User: How can a small protein grip a site that mixes charged side chains, exposed hydrophobic groups and a glycine-rich loop offering mostly backbone? The target is a 4-vinyl reductase 4VR domain-containing protein from Alphaproteobacteria.

Target sequence: MDLSRSFHQRLSITPKKGEMRDGAIRYLMMRPDVLMGMFARLDGHTRSEALAALTASVAENGGKSVKAYRDSGATDPGAMMQTIADTSAELGWGIWSFDTIGPDRIEVSVENSPFAVAFGVSDRPICAPIKGMLSAIGPLLLDCATVEVTEITCHAEIGGGPCRFTLKGSNS

Starting 77-residue minibinder: NPPTKEEILEALLDAVAKKDPKMGKRLRKAVKKALKSGSDKDKNEVKKVLREAKKKSPEDENLYYQIHVVVSDILEN

Predicted starting complex, target first:
């Protein structure tokens, strides 16, 4: 991964193959209303389980992206946060802002989350993909083996404001 | 001494009541009930009232968001 180039500069679009890639990582373009509409059709319990599975999948597979960042020399937590925020914006995942509260705690604010905006009204936080990505990067940002990620407040809950997440490390 | 979360919440609810006394009273009642019970039903009622308040007065979105944040923070602890 060439960190001197933005995500958009690295992205290869090959229409003859029907393919989009950042090196070895394949991407697809999906409308957030299509994705979130699936979860909106599920009852509350099934929806919660499906969102949790999406979080877990993003956490597991997002680790490949995090490893690529680290292997490219992005070892400074501040530089990593900036790169993740820039890439997330280019992916259309909203505007991420990191606030280091202490040695084992980060708060993240996400404005214009496509997941919350497309879902509409929810009594519960529903930004499962963002929660998953933060779970993948949290151990590197906090230098902790275990990091608990919680979406504290979500734009979908009141139709306003950013989505807020906490990352809490342990075994510091 | 910095204000407690409860003191911040009281000031925010007063701000709503100053702009819209009926909404302020309704919101304060829902918040008080949720803080006392901690139940999902009462928490959801606060969110419902906040959604209605935002719809009625979109220019005050930051005020309603701050209330949501502080209520959520109090109830998490």
């Amino acid at each position: 991964m060439d960190l001197s180039r933005s995500f958009h500069q690295r992205l290869s679009i090959t229409p003859k193959k029907g393919e989009m890639r950042d090196g070895a990582i394949r991407y697809l373009m999906m409308r957030p209303d299509v994705l979130m509409g699936m979860f909106a059709r599920l009852d509350g319990h099934t929806r919660s389980e499906a969102l949790a599975a999406l979080t877990a999948s993003v956490a597991e597979n997002g680790g490949k992206s995090v490893k690529a960042y680290r292997d490219s020399g992005a070892t400074d937590p501040g530089a990593m946060m900036q790169t993740i925020a820039d890439t997330s914006a280019e992916l259309g995942w909203g505007i991420w802002s990191f606030d280091t509260i202490g040695p084992d705690r980060i708060e993240v604010s996400v404005e214009n989350s496509p997941f919350a905006v497309a879902f509409g009204v929810s009594d519960r936080p529903i930004c499962a993909p963002i929660k998953g990505m933060l779970s993948a990067i949290g151990p590197l940002l906090l230098d902790c083996a275990t990091v608990e990620v919680t979406e504290i407040t979500c734009h979908a809950e009141i139709g306003g404001g950013p989505c807020r997440f906490t990352l809490k490390g342990s075994n510091s | 001494n910095p204000p407690t979360k409860e003191e911040i919440l009281e000031a925010l609810l007063d701000a709503v009541a100053k702009k819209d006394p009926k909404m302020g009273k309704r919101l304060r009642k829902a918040v008080k009930k949720a803080l006392k019970s901690g139940s999902d039903k009462d928490k959801n009622e606060v969110k419902k009232v906040l959604r209605e308040a935002k719809k009625k007065s979109p220019e005050d979105e930051n005020l309603y968001y701050q209330i949501h944040v502080v209520v959520s923070d109090i109830l998490e602890n």

Expert: It has to complement both shape and charge, here using its third and fourth helices. All the complexes are computed models, so every binding outcome is a prediction rather than a measurement. Each round is compared with the parent sequence, the best design so far.

User: What does Lys47→Glu do in the binder's third helix?

Expert: It makes a far poorer predicted binder. Lys47 forms a salt bridge with target Glu157 and hydrogen-bonds to the backbone of target Asp123. Glutamate probably repels these acidic neighbours, though the variant cannot be placed reliably.

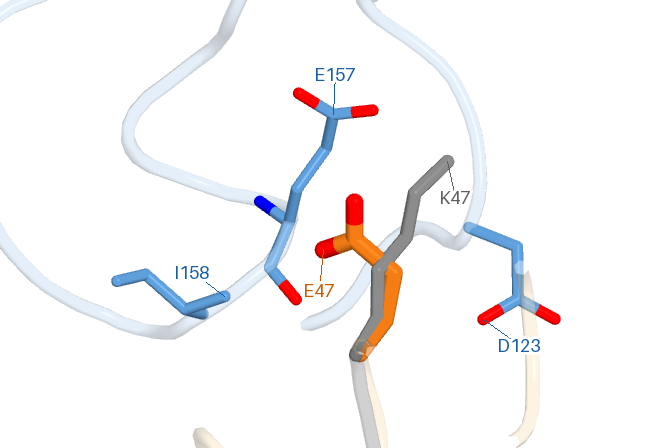
Lys47→Glu overlaid on the parent pose, with the old side chain gray, the new one orange, and target Asp123, Glu157 and Ile158 blue. Each close-up shows one of several predicted models, with close polar atoms joined by dashes; the discussion ignores those that don't recur across predictions.

User: And Val69→Pro, in the fourth helix?

Expert: This too is a far poorer predicted binder. Val69 rests against target Arg164, while the variant's position is uncertain. Proline lacks a backbone amide hydrogen and may distort the helix.

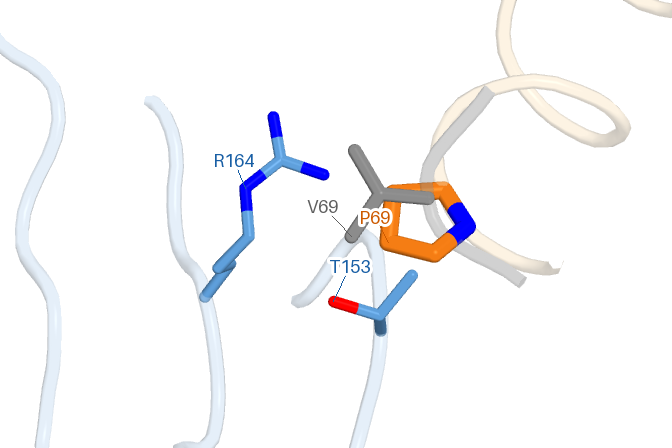
Val69→Pro overlaid on the parent pose, beside target Thr153 and Arg164.

User: What about Ser72→Thr, on the same helix?

Expert: The result is a better predicted binder, and it becomes the parent sequence. Serine only grazes Thr153 on a target strand, whereas threonine packs against it. The added methyl group plausibly fills a small gap.

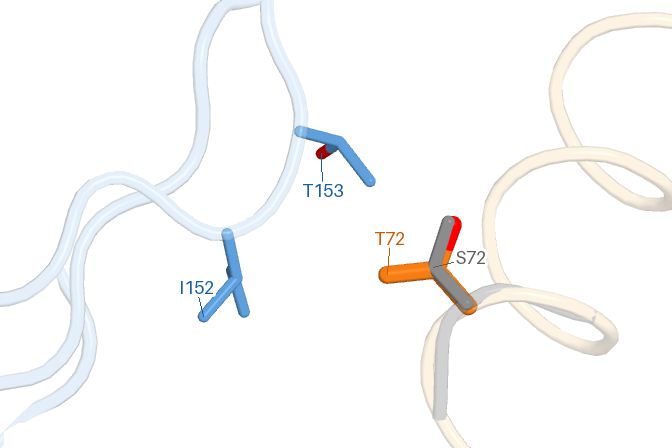
Ser72→Thr with target Ile152 and Thr153.

User: How does Glu76→Tyr fare, near that helix's end?

Expert: Predicted binding is about the same, so Glu76 stays. Glutamate has no lasting target contact, while tyrosine lies against target Ile152 and hydrogen-bonds to Thr166. Binder Lys54 meanwhile loses touch with target Gly160. The new contacts bring no net benefit.

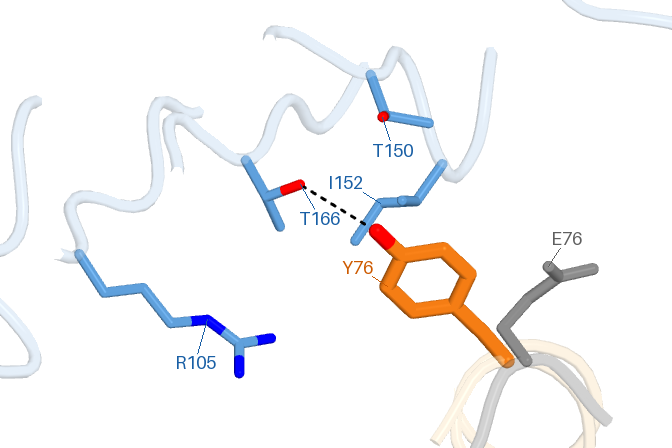
Glu76→Tyr with target Arg105, Thr150, Ile152 and Thr166.

User: What follows from Asn44→Glu, in the third helix?

Expert: A poorer predicted binder. Both side chains touch target Asp123, but glutamate brings a like charge close to it. Binder Arg51 also loses its salt bridge to Asp123, and Lys54 its contact with target Gly160. Uncompensated repulsion is a likely cause.

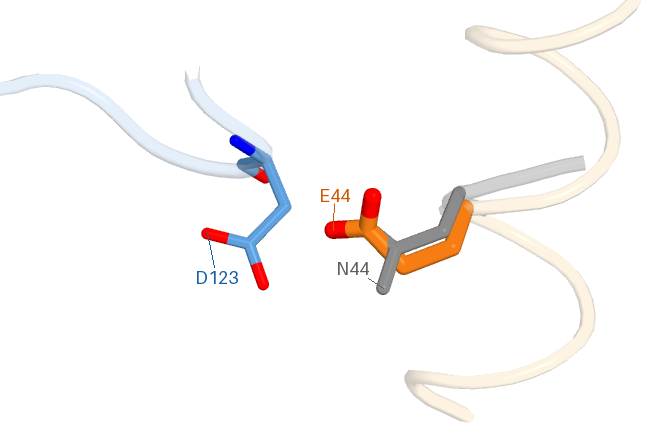
Asn44→Glu beside target Asp123.

User: And Arg51→Leu, further along that helix?

Expert: The variant is a poorer predicted binder. Arginine pairs with target Asp123, hydrogen-bonds to the Glu157 backbone, and lies against Val121, Glu157 and Ile158. Leucine keeps only the hydrophobic contacts with Val121 and Ile158, suggesting that the polar ones matter. Binder Asn44 and Lys54 also let go of target Asp123 and Gly160, respectively.

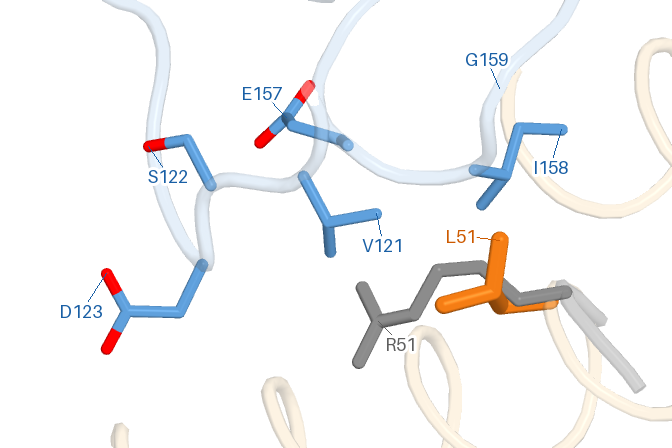
Arg51→Leu with target Val121, Asp123, Glu157 and Ile158.

User: What does Arg51→Val give?

Expert: It gives a far poorer predicted binder than the parent sequence. Valine suffers the same losses as leucine and also misses target Val121, leaving only Ile158. Its shorter reach and lower helix propensity may both contribute.

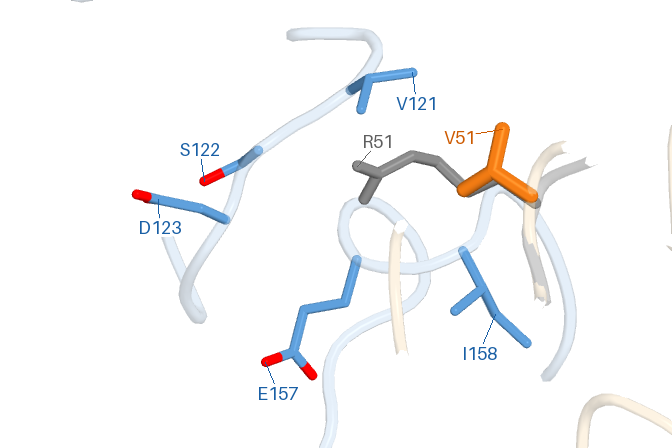
Arg51→Val with target Val121, Asp123, Glu157 and Ile158.

User: How about Asp73→Gln, in the fourth helix?

Expert: That change yields a poorer predicted binder. Asp73 forms a salt bridge with Arg164 on a target strand, while neutral glutamine finds no stable partner. The negative charge appears useful here.

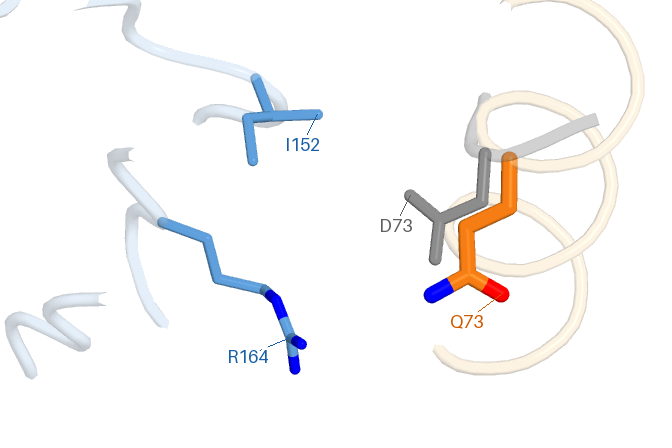
Asp73→Gln with target Ile152 and Arg164.

User: And Asp40→Asn, in the third helix?

Expert: The prediction is essentially unchanged, and Asp40 stays. Although it pairs with target Arg124 in the starting model, it has no persistent contact in the current parent sequence, and asparagine makes none either. That salt bridge seems dispensable.

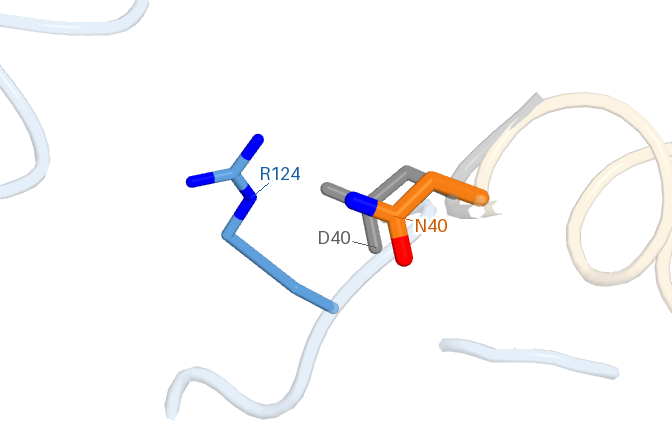
Asp40→Asn with target Arg124.

User: What happens with Asn44→Asp?

Expert: It is a comparable predicted binder, so Asn44 remains. Aspartate still touches target Asp123 and puts a like charge near it, but also forms a salt bridge with target Arg124, which glutamate here does not. That may offset the repulsion, even though binder Lys47 now sits near the positive Arg124 too.

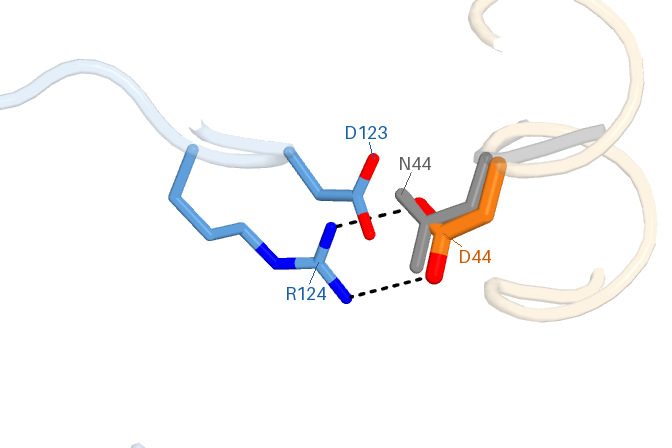
Asn44→Asp with target Asp123 and Arg124.

User: What about Glu61→Tyr, in the fourth helix?

Expert: Tyrosine makes a poorer predicted binder. Glu61 lies against target Gly160 and hydrogen-bonds to the Gly161 backbone, whereas tyrosine holds no steady contact. Binder Lys54 loses Gly160 as well. Binder Tyr65 gains contact with target Ile158, apparently too little to replace the hold on the loop.

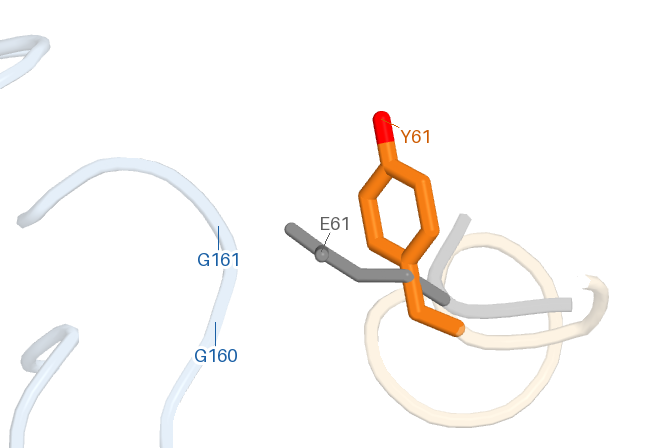
Glu61→Tyr with target Gly160 and Gly161.

User: How does Arg51→Phe compare with the parent sequence?

Expert: It comes out as a poorer predicted binder. The ring covers target Val121, Ile158 and Gly159 but cannot supply arginine's salt bridge or hydrogen bond. Binder Asn44 and Lys54 lose the same contacts as with leucine.

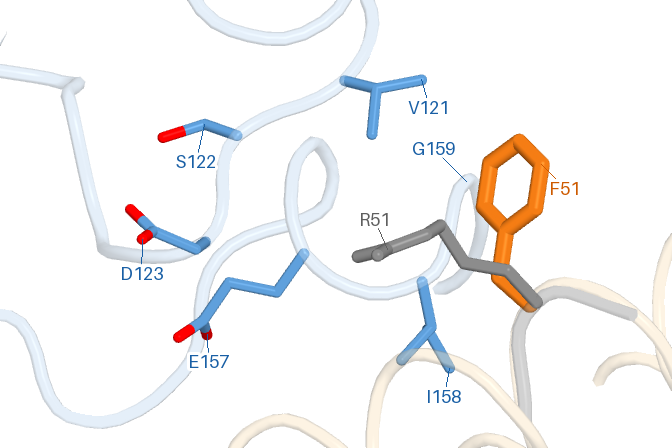
Arg51→Phe with target Val121, Asp123, Ile158 and Gly159.

User: And Tyr65→Trp, in the fourth helix?

Expert: Predicted binding stays level, and Tyr65 is kept. Tyrosine rests on target Gly161 and Pro162. Tryptophan retains these and reaches Thr153, Ile158, Gly160 and Arg164. The contacts do not explain why this broader footprint brings no gain.

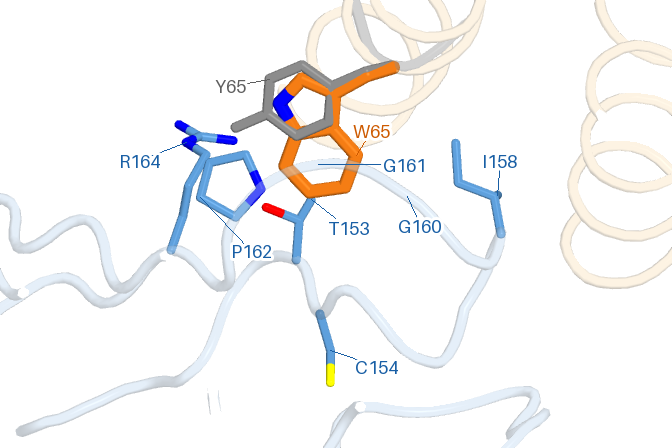
Tyr65→Trp with target Thr153, Ile158, Gly160, Gly161, Pro162 and Arg164.

User: What does Arg51→Tyr do?

Expert: It produces a poorer predicted binder. Like phenylalanine, tyrosine meets target Val121, Ile158 and Gly159, and binder Lys54 loses target Gly160. The hydroxyl restores neither of arginine's polar interactions, again suggesting that hydrophobic contact alone is no substitute.

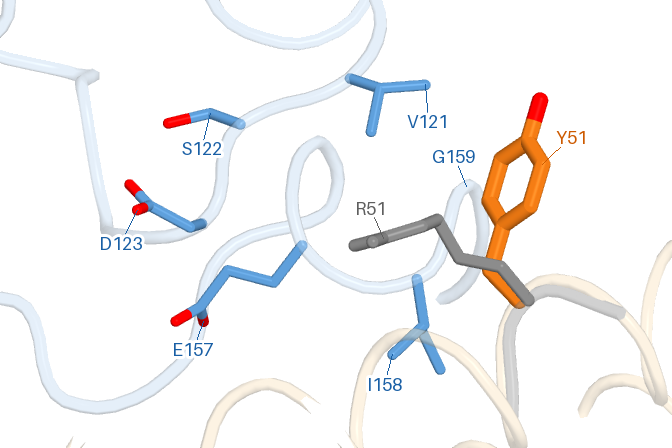
Arg51→Tyr with target Val121, Asp123, Ile158 and Gly159.

User: How about Lys54→Val, in the third helix?

Expert: This is a better predicted binder and becomes the parent sequence. Lysine hydrogen-bonds to the backbone of target Gly159 and lies against Gly159 and Gly160, while valine merely brushes Ile158 and Gly159. The contacts do not account for the gain, though burying a flexible, charged lysine may cost more than it returns.

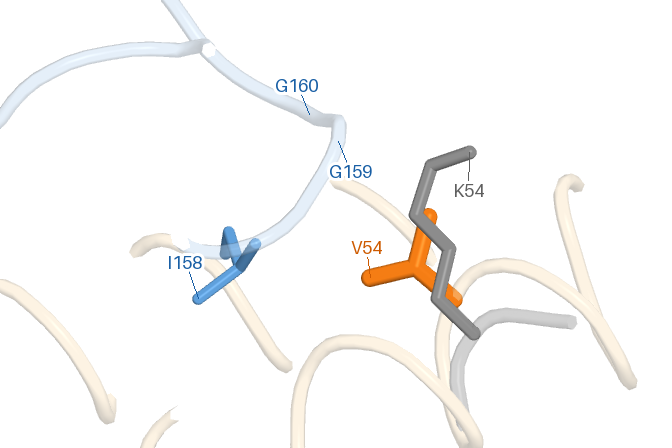
Lys54→Val with target Ile158, Gly159 and Gly160.

User: Which design is best overall?

Expert: The one carrying Ser72→Thr + Lys54→Val. It is a far better predicted binder than the start, and its interface is modelled with confidence.

Final sequence: NPPTKEEILEALLDAVAKKDPKMGKRLRKAVKKALKSGSDKDKNEVKKVLREAVKKSPEDENLYYQIHVVVTDILEN

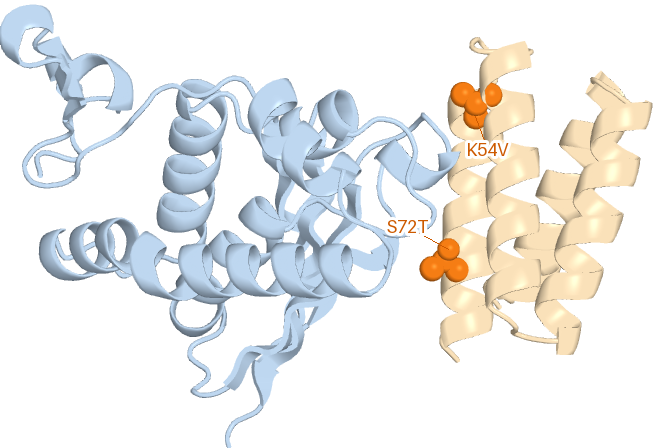
The final complex, with the target pale blue, the binder pale orange, and Ser72→Thr + Lys54→Val as orange spheres.

User: What does this target want from a binder?

Expert: The predictions favor matched charges around a snug hydrophobic contact. On the binder's third helix, they favor long, positive side chains, with Lys47 and Arg51 facing target Glu157 and Asp123. Binder Leu50 and Arg51 cover target Ile158, while position 54 does better with valine than lysine.

On the fourth helix, they favor Glu61 to hydrogen-bond with the target's glycine loop, Thr72 against target Thr153, and a negative Asp73 opposite target Arg164. Either tyrosine or tryptophan serves at binder position 65. Binder His68 and Val69 add packing, although His68 is untested.

The predictions argue against reversing the charge at binder position 47, placing proline at 69 or glutamate at 44, and trading the polar interactions of Arg51, Glu61 or Asp73 for uncharged side chains. Added aromatic bulk at 65 or 76 makes more contact without improving predicted binding.